# Designing a minibinder for an anti-sigma factor antagonist

The target is an anti-sigma factor antagonist from the FCB group, possibly a single domain of the protein.

Target sequence: MSISTHEKDGVVILEPEGKIMGGPEATELRNRLYELISTDNKKVVIDLSHVEWMNSTGLGILISGMTSLRNNEGELKLANISEKVANLFEITKLDNVFEAYDSADDAVGSFA

Starting binder: RYRAAFERVRTHEDAVAFMERFGDAMQRTLNRMAETGPEEEYERYDEHMMRLFAAAVNPEAFEDVLRQREAIERFLERLDAQ

Here is the predicted structure of the unmutated complex.
Amino acid sequence: MSISTHEKDGVVILEPEGKIMGGPEATELRNRLYELISTDNKKVVIDLSHVEWMNSTGLGILISGMTSLRNNEGELKLANISEKVANLFEITKLDNVFEAYDSADDAVGSFA
Amino acid sequence: RYRAAFERVRTHEDAVAFMERFGDAMQRTLNRMAETGPEEEYERYDEHMMRLFAAAVNPEAFEDVLRQREAIERFLERLDAQ
């Protein structure tokens, strides 16, 4: 499974789907983030509108990606977090760690 | 191994270093355990892993790790046994 990817206004948008739980969905997201960082992409949005759930694997991928981008003068932003994922972030106290937006367009606009 | 290193984790900065050094290996071990163990047991362990990841980026989440230190140490002993 490959992750839909596109670019808008110099920002790369990844659109993973399903459950990010140590299987092929998680592997693909990890690989895509690594590739983007390795090719000097500094502005990345992950559109979570089609992500139903994630476990510690998914969470670790997001945290590692955010940390790596920040270390490379970039930023990782999230968009369209589902109610279930938003609750996960609240329970783990990550709701103010990630920059999250109601839409991918809002997240892209925030890099301006 | 993980349990012993975790004994030195006293501050948020210690948790950052601990997860930087051991996080990937612990996650791989947990994923392998999930392939062979009961789903409910994996869910409890997964929760501990999420707390450890969060503790490395949020000092407030690190306080949750301190409150659950004994349970997390038992989880790490299970990972060490793998």

All structures and binding outcomes here are computed predictions, with no affinity measurements behind them.

## Helix 3 and its neighbours

What does D46M+M50Y+N58Q do to the starting binder? In binder helix 3, D46 hydrogen-bonds to target S56 and rests against target N55, while M50 touches target N55, S56, L59 and L88. N58, in the following loop, bonds to the backbone of target K93 and contacts target V97.

Prediction: The modelled interaction gets much weaker. The variant has no reliable bound position, so its contacts cannot be read and no single swap can be blamed. The starting binder remains the template, meaning the best design so far, on which each new variant is built.

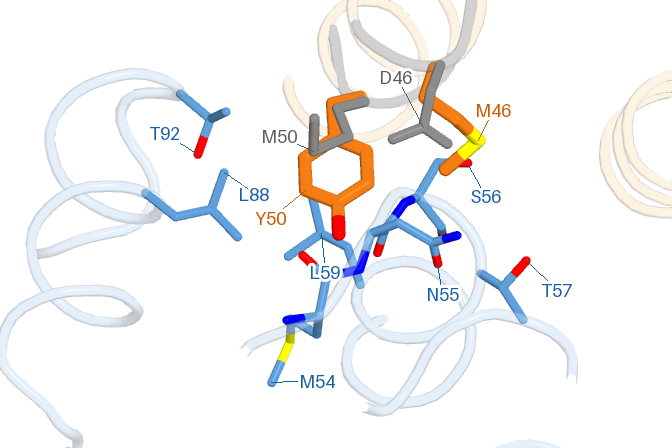
M50Y and D46M, laid onto the earlier design's pose near target N55, S56, L59 and L88, with old side chains gray, new ones orange and target residues blue. These views use one predicted model apiece and draw its polar contacts as dashes; only those that persist from model to model count as bonds in the text.

How does H12F+F53Q+L66Q fare? Binder F53, in helix 3, lies against target S56 and G60. H12 in helix 2 and L66 in helix 4 have no lasting contact with the target.

Prediction: Predicted binding is improved, and all three swaps enter the template. Q53 touches target S56 and hydrogen-bonds to its backbone, and binder M49 now meets that serine too. F12 and Q66 stay off the interface. An amide may suit this small polar site better than a ring, but the credit belongs to the set.

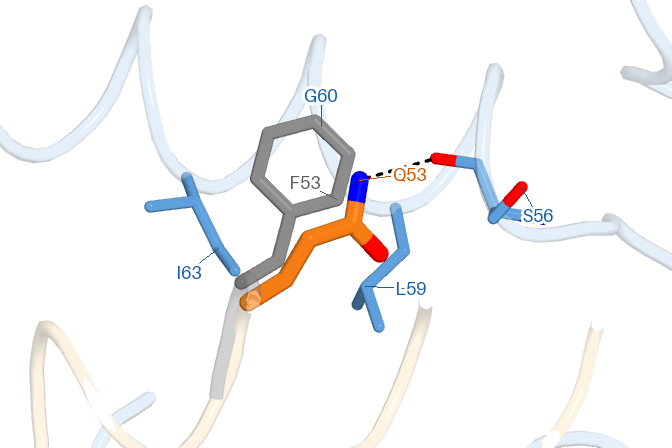
F53Q beside target S56, L59, G60 and I63.

## The edge around target I91 to N96

What happens when E60K reverses a charge in binder helix 4? The glutamate only grazes target K93 and N96.

Prediction: The swap is predicted to be neutral and is not kept. K60 also just brushes target K93. Like charges repel, but these side chains probably meet too loosely for it to matter.

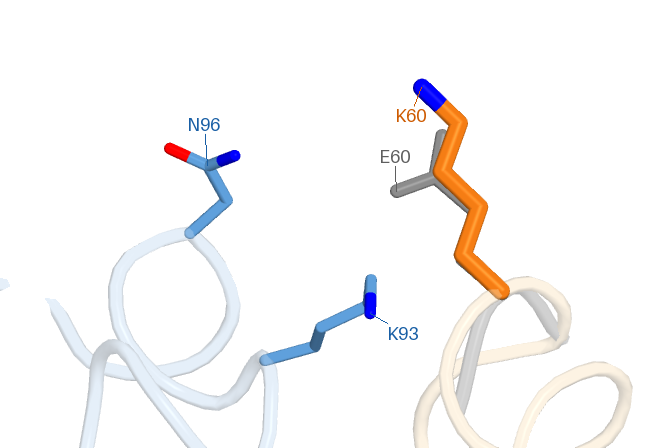
E60K near target K93 and N96.

And what of E60L, which replaces the same lightly touching glutamate with a hydrophobic residue?

Prediction: Predicted binding is unchanged, so the template keeps E60. L60 settles against target K93, and binder N31 gains a hydrogen bond to target T57. Leucine can lie along the hydrocarbon stem of a lysine, but such a peripheral contact seems to be worth little.

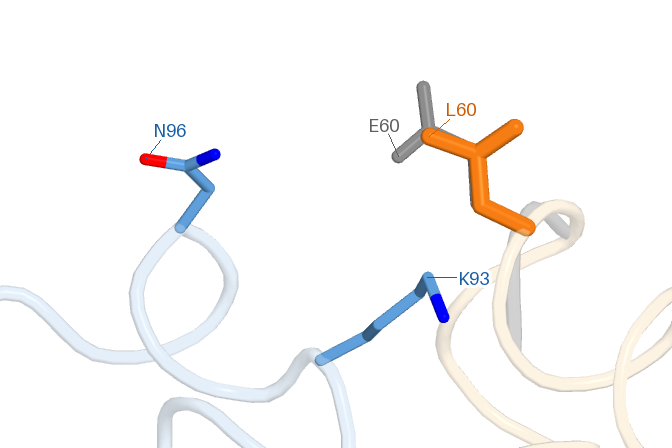
E60L near target K93 and N96.

What follows from A54R? The methyl group of binder A54, in helix 3, sits against target T92 and L94.

Prediction: This is a large predicted loss, and A54 stays. No dependable binding pose emerges. A long, charged side chain is probably hard to accommodate in a snug, largely nonpolar spot.

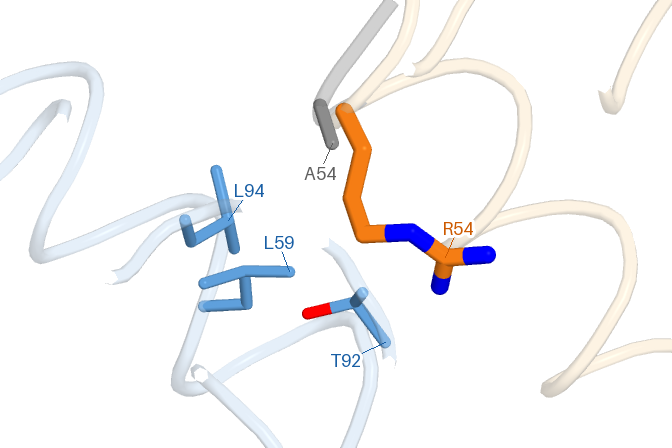
A54R with target L59, T92 and L94.

How does R51F affect the interface? Binder R51, about a turn earlier in helix 3, makes only glancing contact with target I91.

Prediction: The swap is predicted to be harmless, but brings no advantage and is left out. The ring lies on target I91 and T92, and the bond from binder N31 to target T57 appears again. The extra contact is perhaps too exposed to add much.

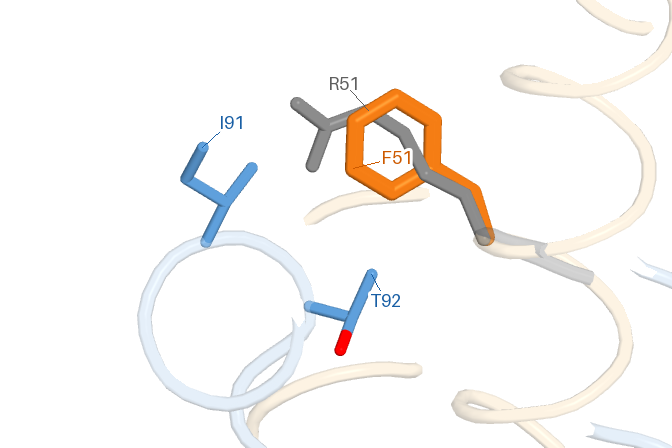
R51F next to target I91 and T92.

## The loop before helix 3 and the target T57 side

What is the effect of G37I? Binder G37 lies in the loop between helices 2 and 3 and has no steady contact with the target.

Prediction: The modelled interaction gets stronger, and I37 joins the template. The isoleucine does not reach the target either, so contacts do not explain the gain. Replacing a flexible glycine might steady the loop.

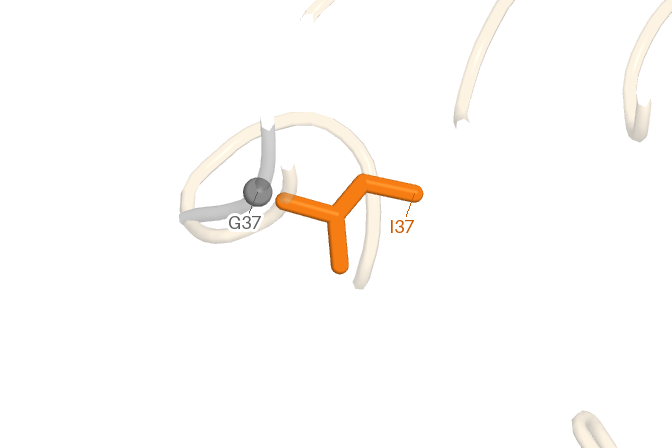
G37I, with no target residue close enough to be drawn.

What does Q27E+L30Q+E60I do? In binder helix 2, Q27 touches and hydrogen-bonds to target S56 and T57, while L30 skims target S56. Binder E60 is in faint contact with target K93 and N96.

Prediction: Predicted binding is reduced, and the variant is dropped. E27 keeps its hold on target T57 and forms a salt bridge with target R30, but leaves target S56, to which Q30 now bonds. I60 leans on target K93. Since single swaps at position 60 matter little, the helix 2 changes are the likelier cause. A new salt bridge does not guarantee a better design.

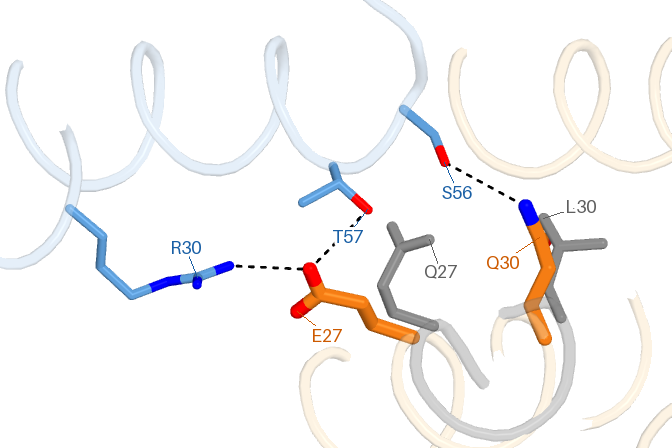
Q27E and L30Q with target R30, S56 and T57.

How does Q27L+Y42N+Q53S compare with the template? Each old binder residue makes hydrogen bonds: Q27 to target S56 and T57, Y42 in helix 3 to target N55, and Q53 to the backbone of target S56.

Prediction: The combination is predicted to be harmful and is discarded. L27 still touches target S56 and T57 but cannot hydrogen-bond through its side chain. N42 loses contact, and S53 only just reaches target I63. Stripping polar partners from this polar patch plausibly explains the loss, though the shares cannot be separated.

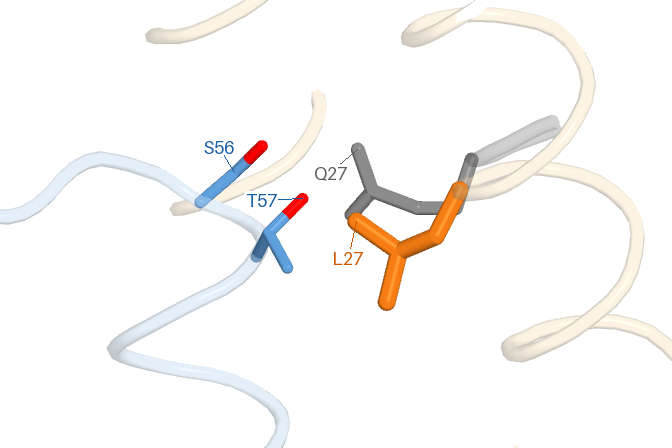
Q27L against target S56 and T57.

## The rim and the target N55–S56 patch

What does R51F do now that the template carries I37? Here binder R51 hydrogen-bonds to the backbone of target I91.

Prediction: There is no predicted gain or loss, and R51 remains. F51 gives up the bond and again rests on target I91 and T92. Either the two kinds of contact are worth about the same, or neither is worth much.

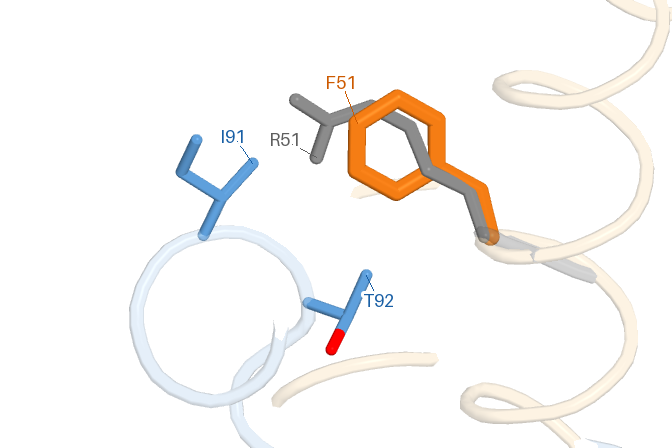
R51F in the I37 template, beside target I91 and T92.

And how does E60L behave in this template? Binder E60 still sits at the fringe of target K93 and N96.

Prediction: The modelled interaction holds level, and the swap is not adopted. This time the leucine hardly meets target K93. The outcome is the same with or without close contact, which suggests that position 60 contributes little.

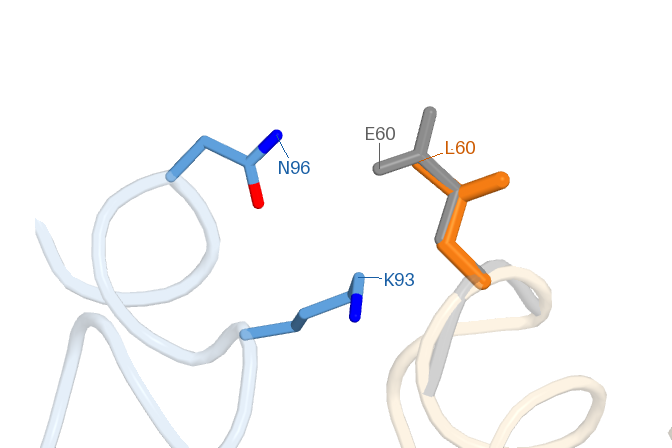
E60L in the I37 template, near target K93 and N96.

What comes of D46S? Binder D46 nestles against target N55 and S56, hydrogen-bonding to both the backbone and the side chain of that serine.

Prediction: The swap is predicted to be strongly deleterious, so D46 stays. S46 keeps only the backbone bond, and binder R51 loses its bond to target I91. Target S56 begins a helix, where exposed backbone NH groups tend to favor a negative partner. Aspartate probably supplies a charge and reach that serine lacks.

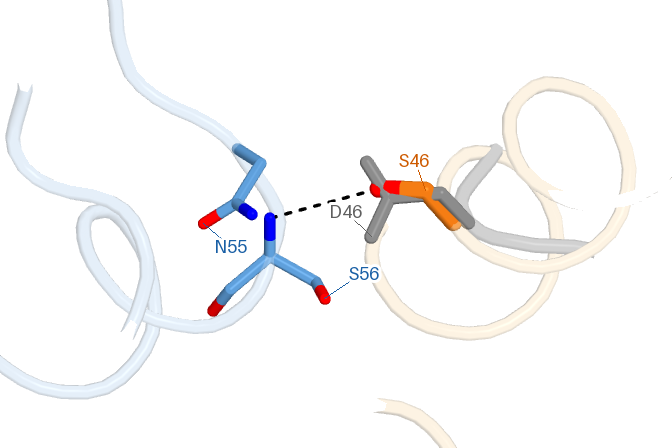
D46S facing target N55 and S56.

What is the outcome of Q27N+Q53S+D64W? Binder Q27 bonds to target S56 and T57, and Q53 to the backbone of target S56. D64, in helix 4, lies against target K93 and forms a salt bridge with it.

Prediction: Predicted binding is sharply reduced, and none of the swaps is kept. The shorter N27 bonds to target S56 but misses T57, S53 merely grazes target I63, and W64 has no stable contact. Binder E60 takes over the salt bridge to target K93 without rescuing the variant. The loss may be spread over several sites.

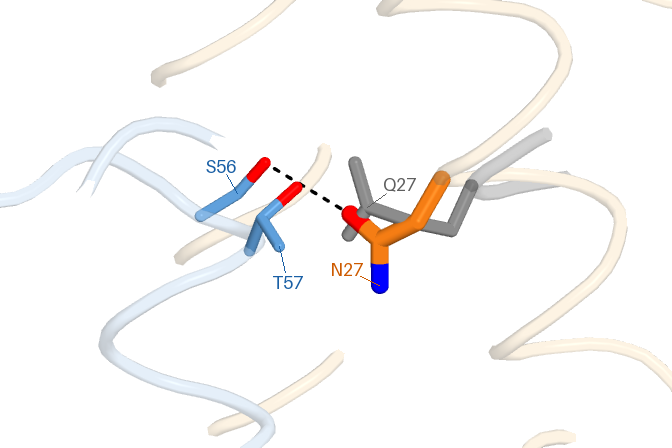
Q27N with target S56 and T57.

What about R51M, which removes the binder arginine that bonds to the backbone of target I91?

Prediction: The swap is predicted to be neutral, and the template stands. M51 makes no lasting contact with the target. Together with the phenylalanine results, this suggests that the interface does not depend on position 51.

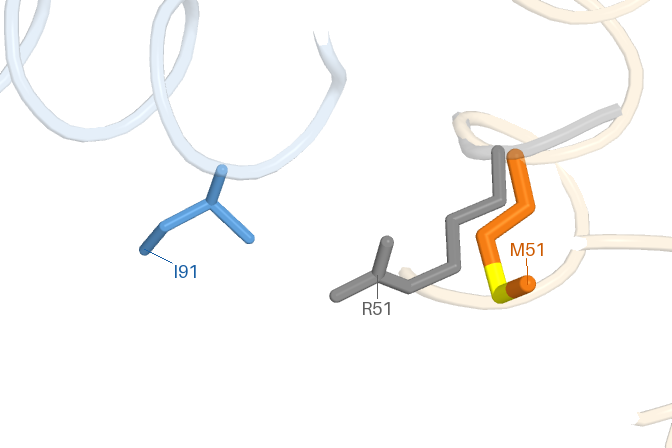
R51M near target I91.

How does D46N+Q53H+N58L turn out? Binder D46 and Q53 both hydrogen-bond to target S56, with D46 also touching target N55. Binder N58 bonds to the backbone of target K93 and touches target V97.

Prediction: The modelled interaction gets far weaker, and the variant is set aside. N46 preserves the bonds to target S56 but has no charge. H53 touches target S56 and G60 without a hydrogen bond. L58 contacts target K93 and V97 but loses the backbone bond, and binder E60 moves against that lysine. A need for negative charge at position 46 would fit both this result and D46S, although the other swaps could be responsible here.

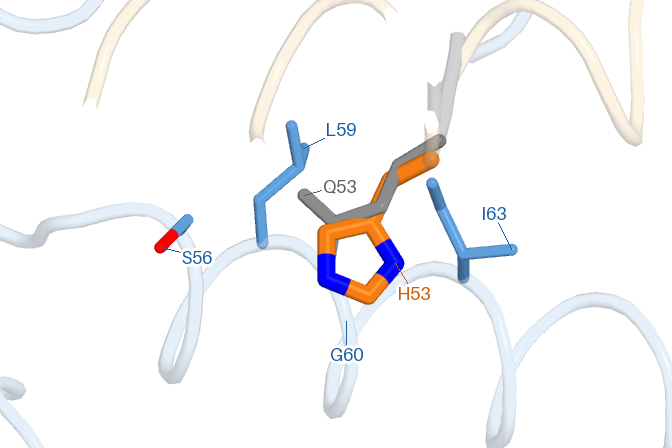
Q53H beside target S56, L59, G60 and I63.

## Along the face of helix 3

What does A56R do? Binder A56, near the end of helix 3, has no steady contact with the target.

Prediction: The swap is predicted to be beneficial and is carried into the template. R56 lies along target I63 and hydrogen-bonds to target S64 and the backbone of target G60. Binder Q53 shifts from target S56 to G60, giving up its hydrogen bond, and D46 sits less closely on target S56 while staying bonded to it. Arginine's long stem and polar tip appear to suit this mixed surface, which alanine cannot reach.

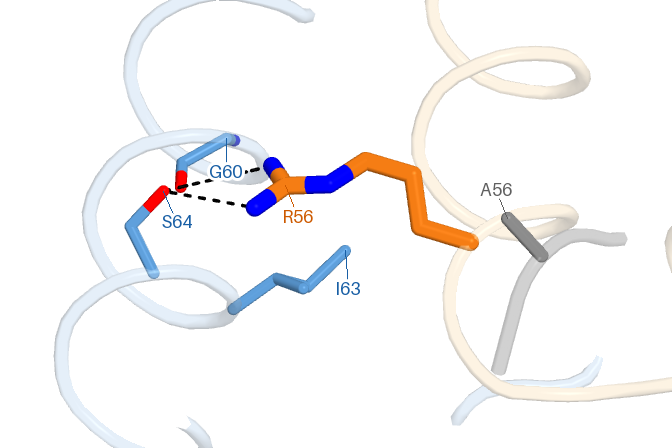
A56R with target G60, I63 and S64.

What happens with A54L, a larger nonpolar residue where binder A54 meets target T92 and L94?

Prediction: The result is a large predicted loss, and the alanine is retained. L54 keeps those contacts and adds target L59, which binder Q53 now touches as well. However, binder R56 loses its bond to target G60, and binder D64 its salt bridge to target K93. As with arginine at position 54, bulk is the likely problem: the leucine may wedge the binder out of position.

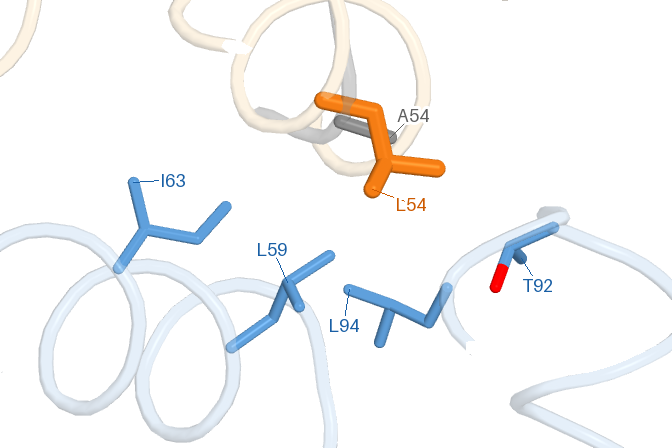
A54L among target L59, I63, T92 and L94.

How does Q27A+M50R+A54F fare? Binder Q27 bonds to target S56 and T57. M50 contacts target N55, S56, L59, L88 and T92, and A54 abuts target T92 and L94.

Prediction: Predicted binding is reduced, and the template is unaltered. A27 scarcely reaches target T57. R50 contacts target S56, L59, L88 and F89, while F54 meets target L59, F89, K93 and L94. Binder D46 and Q53 gain contacts, but M49 leaves target S56 and R56 loses its bond to target G60. Missing hydrogen bonds, a charge among nonpolar residues and crowding could all contribute. The drop is smaller than with A54L alone, so side-chain size is not the whole explanation.

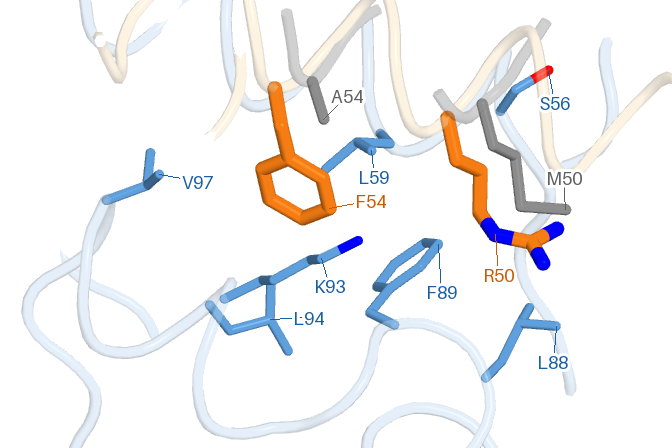
M50R and A54F with target S56, L59, L88, F89, K93, L94 and V97.

What is the effect of Y42S? Binder Y42, early in helix 3, hydrogen-bonds to target N55.

Prediction: Predicted binding is unchanged, and Y42 stays. S42 makes no steady contact, so the tyrosine's bond seems dispensable. This suggests that the loss with Q27L+Y42N+Q53S comes mainly from position 27 or 53.

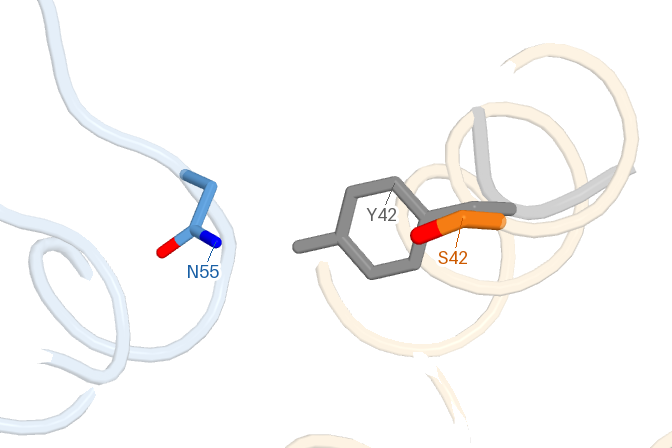
Y42S near target N55.

## The whole interface

The best design carries H12F+G37I+F53Q+A56R+L66Q. Its predicted binding is much improved over the starting binder, and its interface is modelled with confidence.

Final binder: RYRAAFERVRTFEDAVAFMERFGDAMQRTLNRMAETIPEEEYERYDEHMMRLQAARVNPEAFEDVQRQREAIERFLERLDAQ

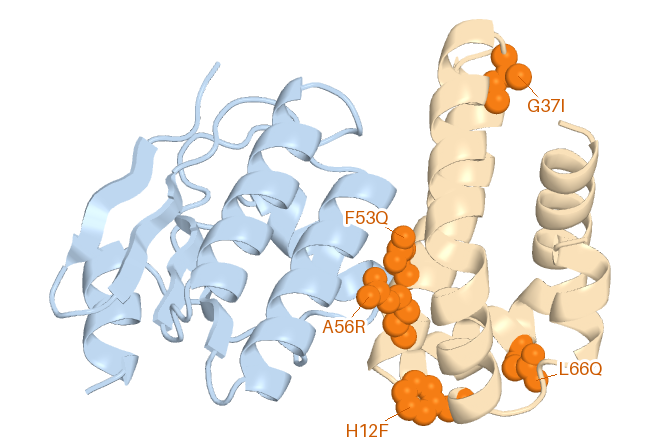
The final complex, with the target pale blue, the binder pale orange and side chains that differ from the start shown as orange spheres.

## What this target wants from a binder

The predictions favor polar partners for target S56 and T57. Binder position 46 has the clearest preference, for aspartate. Glutamine at 27 bonds to both target residues, and every variant replacing it fares worse, though always with other swaps present. Binder N31 and M49 also contact this patch but are never varied.

For the nonpolar surface of target L59, I63, L88, L94 and V97, the predictions favor keeping a flexible methionine at binder position 50 and a small alanine at 54, with the untested V57 alongside. Arginine at 56 extends the interface to target G60, I63 and S64. Glutamine at 53, and N58 and D64 facing target K93, are worth keeping, although their support comes only from combined swaps.

Binder positions 42, 51 and 60 tolerate the single swaps tried, while isoleucine at 37 is predicted to be helpful without touching the target. The predictions argue against enlarging A54, trading D46 for a small neutral residue, or judging a swap only by the contacts it adds.